# Reading a minibinder's interface with a C-type lectin domain

A tyrosine sits midway along an accessible strand of the target, offering a partner both its backbone and its aromatic ring. The target is a C-type lectin domain-containing protein from Percomorphaceae, and the partner is a 73-residue minibinder. All structures and binding outcomes here are computed, with none measured in the lab.

Target sequence: DHMSSCYAYNNYKPPNQRTWEEAREDCRRKNSDLTVVSNQTEKDHVNTQSPSEEGINGYWIGLRAVEGTWKWIDGSNLTDQTWIQQQAATDGYCVTSLNGRGWNTAICGDKNAWICEKKALSV

Starting binder: LEEEMDRASELAERWAAEMYRRGVRRGRKIVEVNGVRFVIELERLGPNTLRERLYPEDDPDENRIIFIVEFLN

The predicted pose of the binder on its target:
């Protein structure tokens, strides 16, 4: 049997939370990256697994503003703009997920919990 | 604690794969890394899906990783 994907929900509270870049580096060290969401089913899954707990106001995902667009770390653009309605894609802003609140924008330099995803598919 | 968590995460991933292959529905294991004890709890959520919780034994609420692991047949 071969593991096809692994989500790691890093339920860290202050002071062990990380900026978006630091979180991405953590994921990359573990042969993964921040999670990418491509459809509503995945969005619902990530949301239900992003619990709101005292000290946790969001989980970084692999989406950030790049040159006026919300862009996933895999290079694709966010296709459903209704998933983020708080503001236009502005450099320095990144996206968090939280069950009950959905996706929010936050300054990439803020510290949050984060979600790593590894897809090790072999056919 | 960061290094210990990273190492413990590697152990948890391997253990999840082993438990999946053995058909285990629930499990609990303690691992020690550089004198730090971690608890790994595992639960099968479906035929191809396991959930693990990893946390330091003496600080279970502050530093947790929840893994959702999916397998191909």
């Amino acid at each position: 049997d071969h593991m096809s994907s692994c989500y790691a929900y890093n339920n860290y509270k202050p002071p062990n939370q990380r900026t978006w870049e630091e979180a991405r580096e953590d994921c990359r060290r573990k042969n993964s990256d921040l999670t990418v969401v491509s459809n509503q089913t995945e969005k619902d899954h990530v949301n239900t697994q992003s619990p709101s707990e005292e000290g946790i106001n969001g989980y970084w995902i692999g989406l950030r503003a790049v040159e006026g667009t919300w862009k996933w770390i895999d290079g694709s653009n966010l296709t459903d703009q209704t998933w983020i309605q708080q503001q236009a894609a502005t450099d320095g802003y990144c996206v968090t997920s939280l069950n009950g609140r959905g996706w929010n924008t936050a300054i990439c330099g803020d510290k949050n919990a984060w979600i790593c995803e590894k897809k090790a598919l072999s056919v | 604690l960061e290094e210990e968590m990273d190492r413990a995460s590697e152990l948890a991933e391997r253990w999840a794969a082993e438990m999946y292959r053995r058909g285990v529905r629930r499990g609990r294991k303690i691992v020690e890394v550089n004198g730090v004890r971690f608890v790994i709890e595992l639960e099968r959520l479906g035929p191809n899906t396991l959930r693990e919780r990893l946390y330091p034994e003496d600080d279970p609420d502050e530093n947790r990783i929840i893994f959702i692991v999916e397998f191909l047949n």

That tyrosine is the target's Y9. The binder lays its fourth strand alongside it, while its first helix brings acidic side chains to the target's R18, R29, K30 and K118. Each candidate is compared with the parent sequence, meaning the best design so far, and only changes that improve the prediction are carried forward.

## R to K at position 64

Does the candidate with R to K at position 64 bind less well than the parent sequence? No, it is predicted to bind about as well. Lysine keeps this strand position positive, preserving the salt bridge to target E53 and the backbone hydrogen bond to target N11.

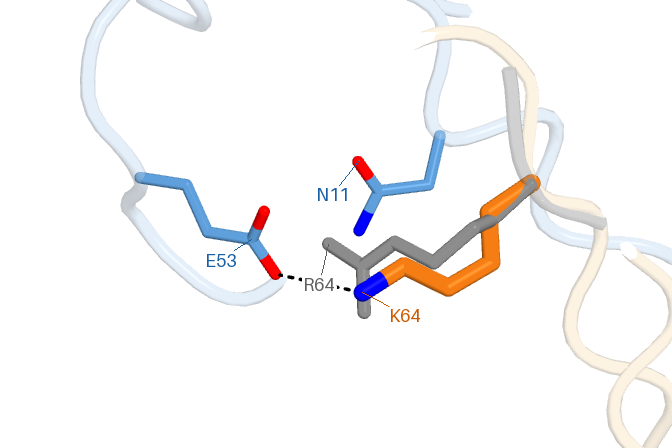
R to K at position 64, with the old side chain gray, the new one orange, and target N11 and E53 blue. In every panel, a dashed line is a polar contact in that particular model; the description keeps to bonds found in a majority of the models.

## I to A at position 65

Which way does I to A at position 65 shift affinity? Downward, in the prediction. Isoleucine rests against target A8 and Y12, whereas alanine makes only a backbone hydrogen bond to target N11, and the binder shifts. A methyl group is probably too small to seat the strand.

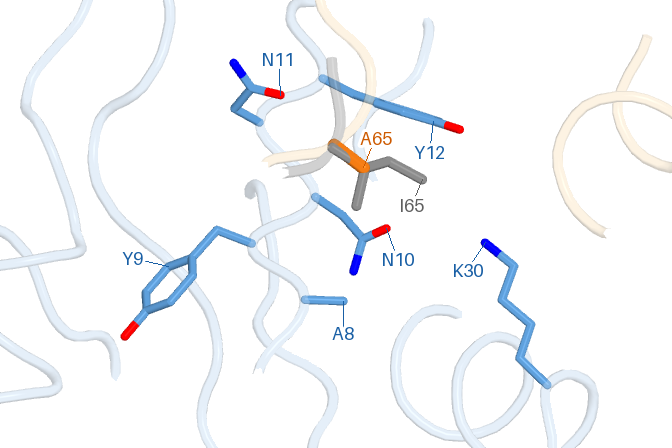
I to A at position 65, beside target A8, N11 and Y12.

## R to P at position 64

What is the effect of R to P at position 64? Unfavourable: predicted binding suffers. No reliable placement emerges to compare with arginine's contacts to target N11 and E53. Proline lacks an amide hydrogen and constrains the backbone, so it plausibly disrupts strand pairing.

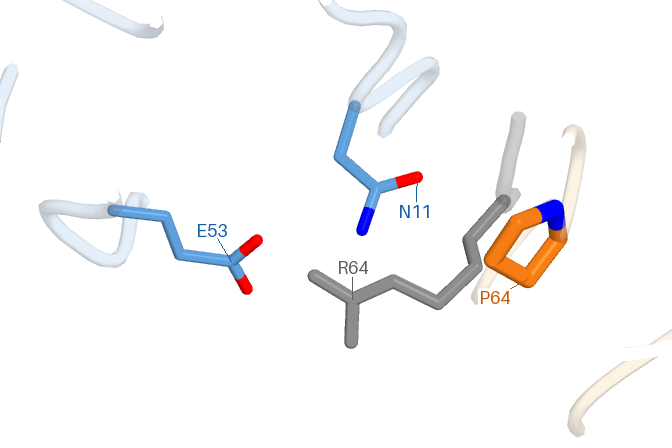
R to P at position 64, with target N11 and E53.

## D to E at position 6 and I to L at position 65

Would D to E at position 6 with I to L at position 65 be a step backward? Yes, modelled binding worsens. On the helix, the longer acid keeps its salt bridge to target R29 but loses the one to K30. On the strand, leucine still touches target A8 but trades Y12 for N10. Either change could be responsible.

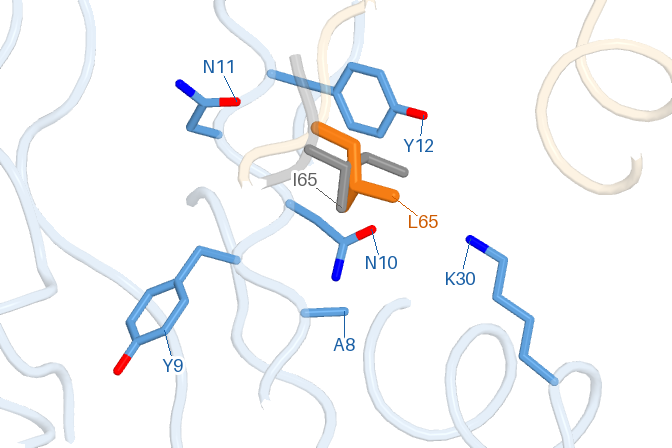
I to L at position 65, near target A8, N10 and Y12.

## E to R at position 62 and R to Q at position 64

Does the candidate with E to R at position 62 and R to Q at position 64 bind less well? No, it is predicted to bind far better, and it becomes the parent sequence.

In the loop before the strand, position 62 exchanges a backbone hydrogen bond with target K13 for packing against Y12 and a hydrogen bond to N16. Glutamine at 64 gives up target N11 and E53 and hydrogen bonds to N10. Both new side chains plausibly suit this asparagine-rich patch, though neither can be credited alone.

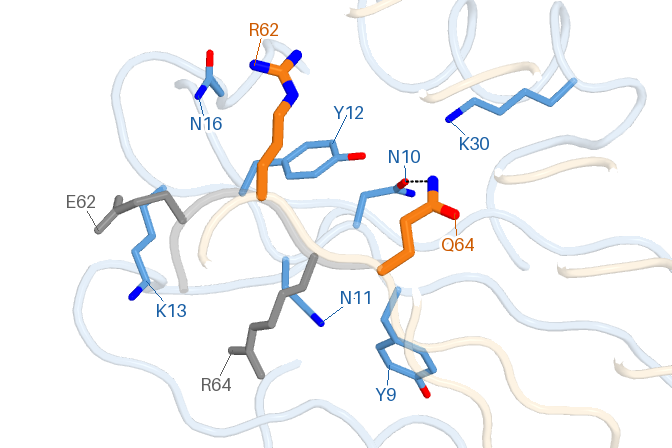
E to R at position 62 and R to Q at position 64, with target N10, Y12 and N16.

## V to Y at position 69 and E to W at position 70

Where does affinity go with V to Y at position 69 and E to W at position 70? It is expected to drop. Near the strand's end, position 69 leaves target S5 and Y7 for C6. Tryptophan takes over those contacts and reaches target H45, but glutamate's contacts with target H2, S4 and V123 disappear. The large rings may force a less suitable alignment.

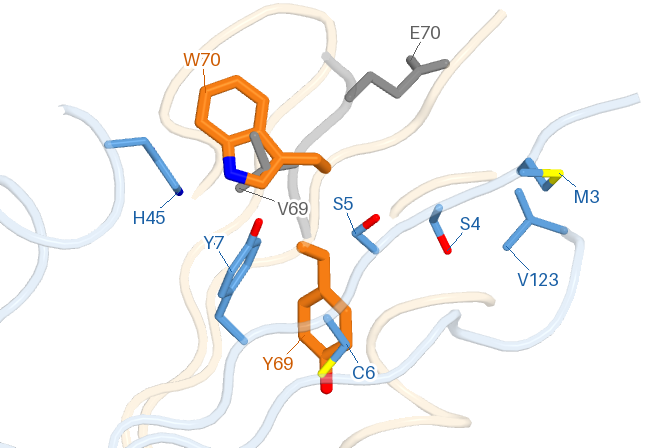
V to Y at position 69 and E to W at position 70, with target S5, C6, Y7 and H45.

## E to A at position 13

How does E to A at position 13 affect binding? Unfavourably, by the prediction. This helix glutamate lies against target C6 and K118 and forms a salt bridge with the lysine. Alanine merely grazes C6, suggesting that the charge, the reach or both are useful.

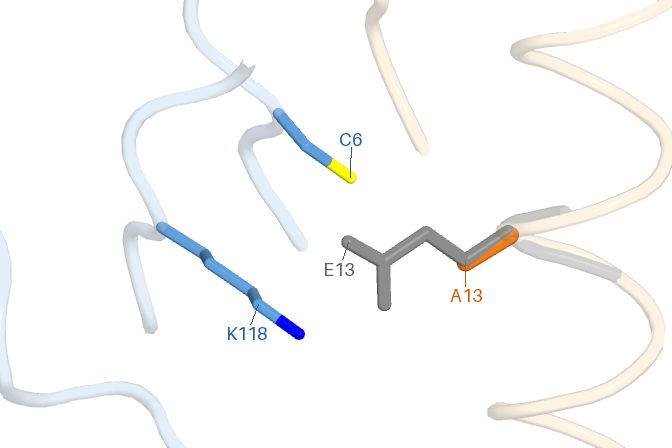
E to A at position 13, facing target C6 and K118.

## I to A at position 65, alongside R62 and Q64

Would I to A at position 65 set the present parent sequence back? Yes, predicted binding worsens greatly. Here isoleucine pairs its backbone with target Y9, while alanine only brushes the stretch from Y9 to Y12. Beta-branched residues favour extended strands, which may explain how trimming a side chain costs a backbone bond.

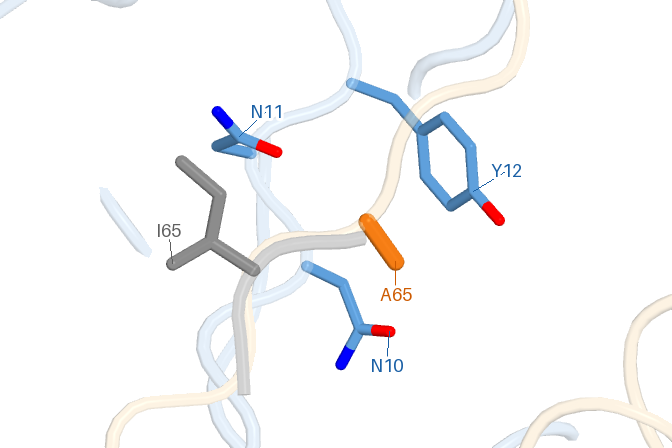
I to A at position 65, with the old binder laid onto the new pose near target N10, N11 and Y12.

## N to V at position 63 and E to Y at position 70

Does the candidate with N to V at position 63 and E to Y at position 70 bind less well? Yes, far less well in the prediction. Valine has no polar side chain and loses asparagine's hydrogen bonding to target N11, backbone pairing included. Tyrosine retains target V123 but lets go of H2 and S4. Losses at either end of the strand could matter.

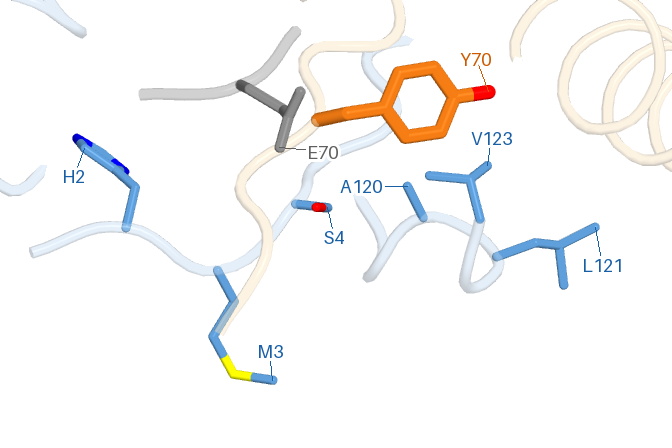
E to Y at position 70, with target H2, S4 and V123.

## A to V at position 17

In which direction does A to V at position 17 move affinity? Upward: predicted affinity rises, and this candidate becomes the parent sequence. Alanine has no lasting contact from this helix position, but valine reaches V123, the target's last residue. The added nonpolar surface probably helps settle the target's tail, which in this model also lies against binder positions 69 to 72.

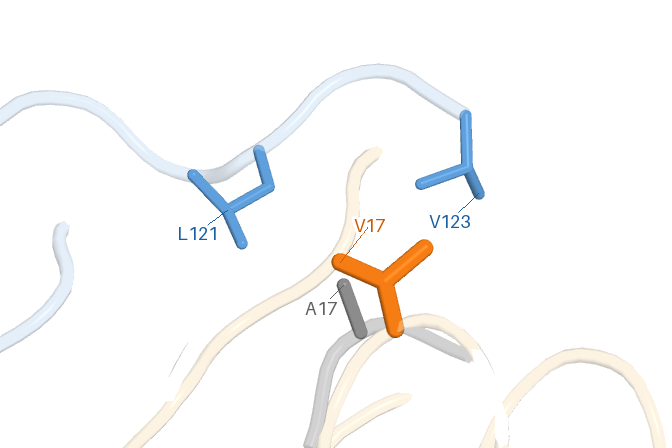
A to V at position 17, with the old binder laid onto the new pose beside target L121 and V123.

## V to A at position 24 and L to E at position 72

What do V to A at position 24 and L to E at position 72 do to binding? Their predicted effect is about neutral, so neither is kept. Loop position 24 makes no consistent target contact with either residue. Glutamate at 72 preserves the packing against target A120 and the backbone pairing with L121, adding a hydrogen bond to S122 without evident benefit.

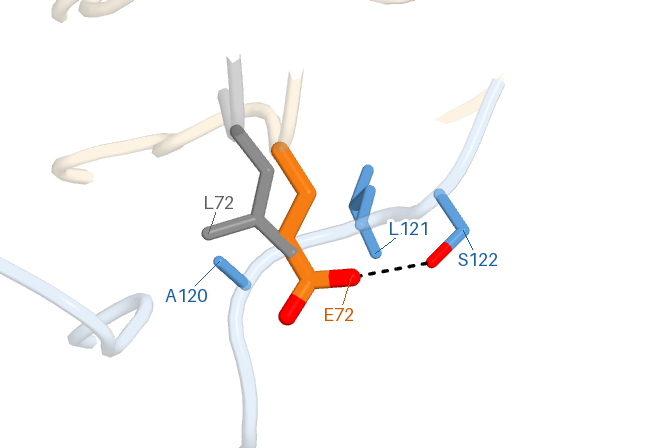
L to E at position 72, beside target A120, L121 and S122.

## N to T at position 63 and I to M at position 68

Would N to T at position 63 with I to M at position 68 be a step backward? Yes, a large one for modelled binding. Threonine loses the hydrogen bond that asparagine now makes to target N16. Methionine loses isoleucine's backbone pairing with target Y7 and its packing against Y9. The binder shifts, perhaps because the strand is loosened in separate places.

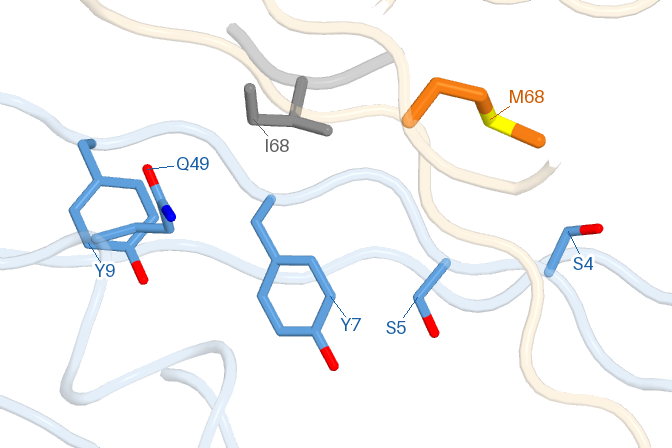
I to M at position 68, with target S4, S5, Y7 and Y9.

## E to Q at position 13 and I to K at position 65

Is binding weaker with E to Q at position 13 and I to K at position 65? Yes, it is predicted to be much weaker. Neutral glutamine loses the salt bridge to target K118 and the contact with L121. Lysine still lies against target Y12 but brings its positive charge near target K30. Lost attraction and new repulsion may both contribute.

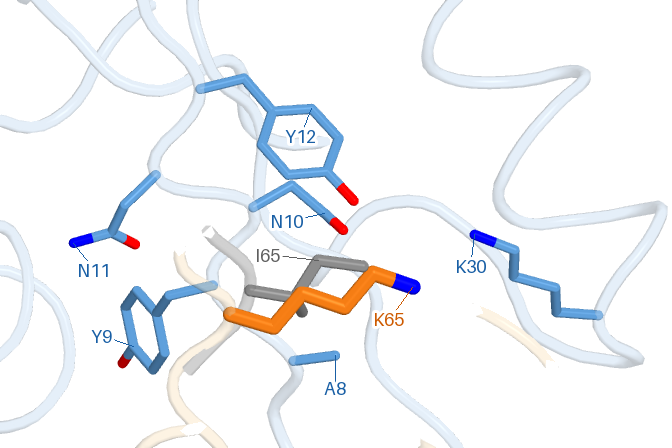
I to K at position 65, near target Y12 and K30.

## L to M at position 72

Which way does L to M at position 72 push affinity? Neither way: computed affinity is about unchanged, and leucine stays. Methionine keeps the packing against target A120 and the backbone bond with L121. Since glutamate does too, the backbone probably matters more here than the side chain's identity.

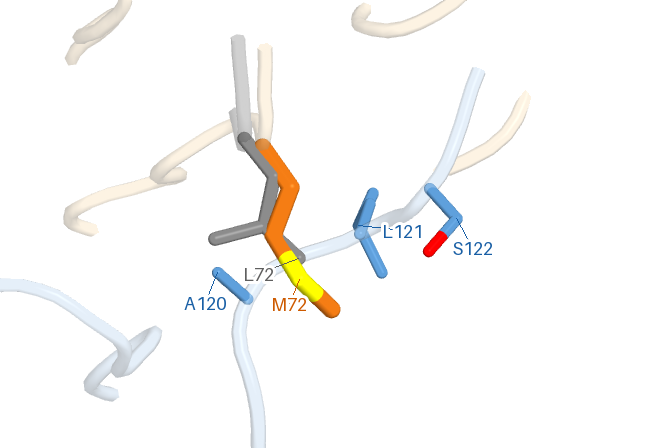
L to M at position 72, with target A120, L121 and S122.

## E to A at position 70

What is the effect of E to A at position 70? Unfavourable: modelled binding suffers. Glutamate lies against target A120 and pairs its backbone with L121, whereas alanine touches target H2 in a shifted complex. Binder V17 also loses target V123, so glutamate may help hold the arrangement around the tail.

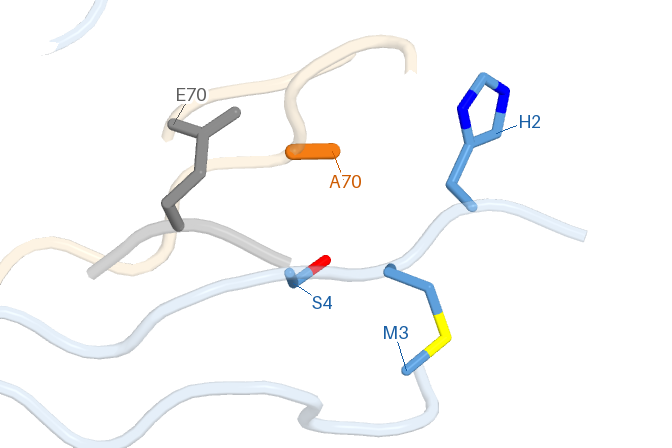
E to A at position 70, with the old binder laid onto the new pose near target H2, M3 and S4.

## E to I at position 70 and L to F at position 72

Would E to I at position 70 with L to F at position 72 cost this binder ground? Yes, predicted binding falls sharply. Both positions abandon target A120 and L121, with isoleucine pairing to target S5 and phenylalanine to target M3. The binder's end now follows the target's N-terminal segment, apparently a poor exchange for the tail.

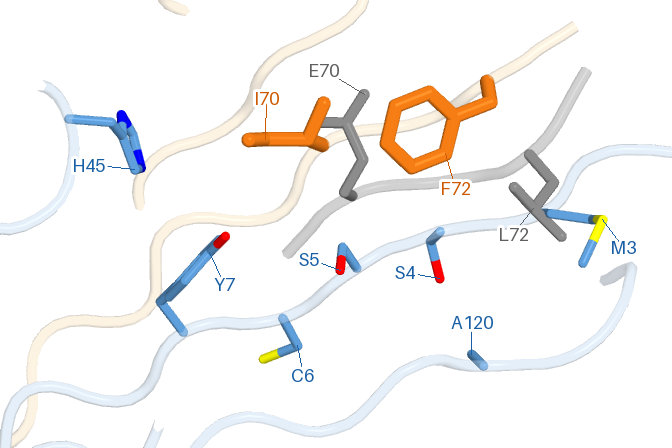
E to I at position 70 and L to F at position 72, with target M3, S4, S5 and A120.

## N to W at position 63 and Q to M at position 64

Does the candidate with N to W at position 63 and Q to M at position 64 bind less well? Yes, according to the prediction. Tryptophan leans on target Y12 but forfeits the hydrogen bond to N16. Methionine retains glutamine's backbone pairing with target N11, so the contacts point toward position 63 without isolating it.

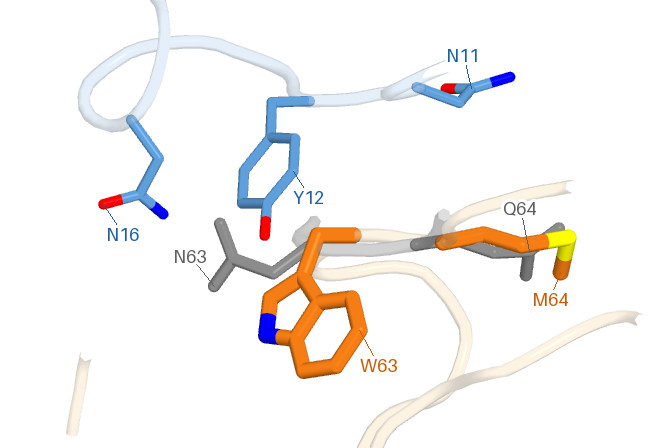
N to W at position 63 and Q to M at position 64, with target N11, Y12 and N16.

## N to I at position 63 and V to E at position 69

Where do N to I at position 63 and V to E at position 69 send affinity? Steeply downward, in the model. Isoleucine cannot supply asparagine's side-chain hydrogen bond and scarcely reaches target N16. Position 69 leaves the nonpolar target L121 and hydrogen bonds to target Y7, Y9 and H45 as the binder shifts. These new bonds seem not to repay the losses, which include binder E2's salt bridge to target R29.

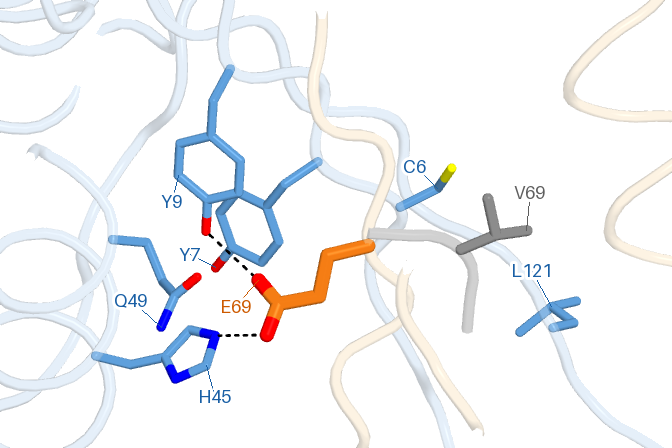
V to E at position 69, among target Y7, Y9, H45 and L121.

## What this target wants from a binder

The best design carries A to V at position 17, E to R at position 62 and R to Q at position 64. It is predicted to bind far better than the starting binder, and its interface is modelled with confidence.

Final binder: LEEEMDRASELAERWAVEMYRRGVRRGRKIVEVNGVRFVIELERLGPNTLRERLYPEDDPDRNQIIFIVEFLN

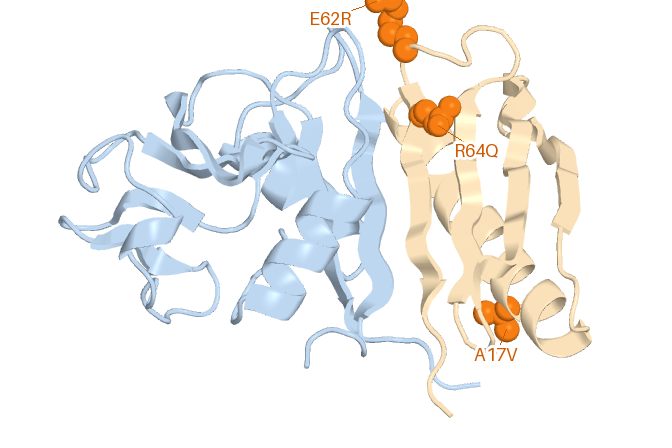
The whole final complex, with the target pale blue, the binder pale orange and side chains that differ from the start as orange spheres.

The predictions favour a binder strand whose positions 64, 66 and 68 pair their backbones with target N11, Y9 and Y7. Isoleucines at 65 and 68 suit the rings of target Y12 and Y9. At the strand's polar entrance, the favoured combination is binder R62 and Q64, with N63 hydrogen bonding to target N16.

On the helix, acids at 2 and 6 meet the target's basic patch of R18, R29 and K30. The predictions prefer glutamate at 13 for target K118 and nonpolar valine at 17 for target V123. Binder V69, E70, F71 and L72 hold the target's tail, with glutamate preferred at 70 and some freedom at 72.

The predictions argue against proline at 64 and alanine at 13, 65 or 70. Candidates with paired changes also counsel, less directly, against replacing binder N63, putting a positive charge near target K30, or placing large rings at 69 and 70.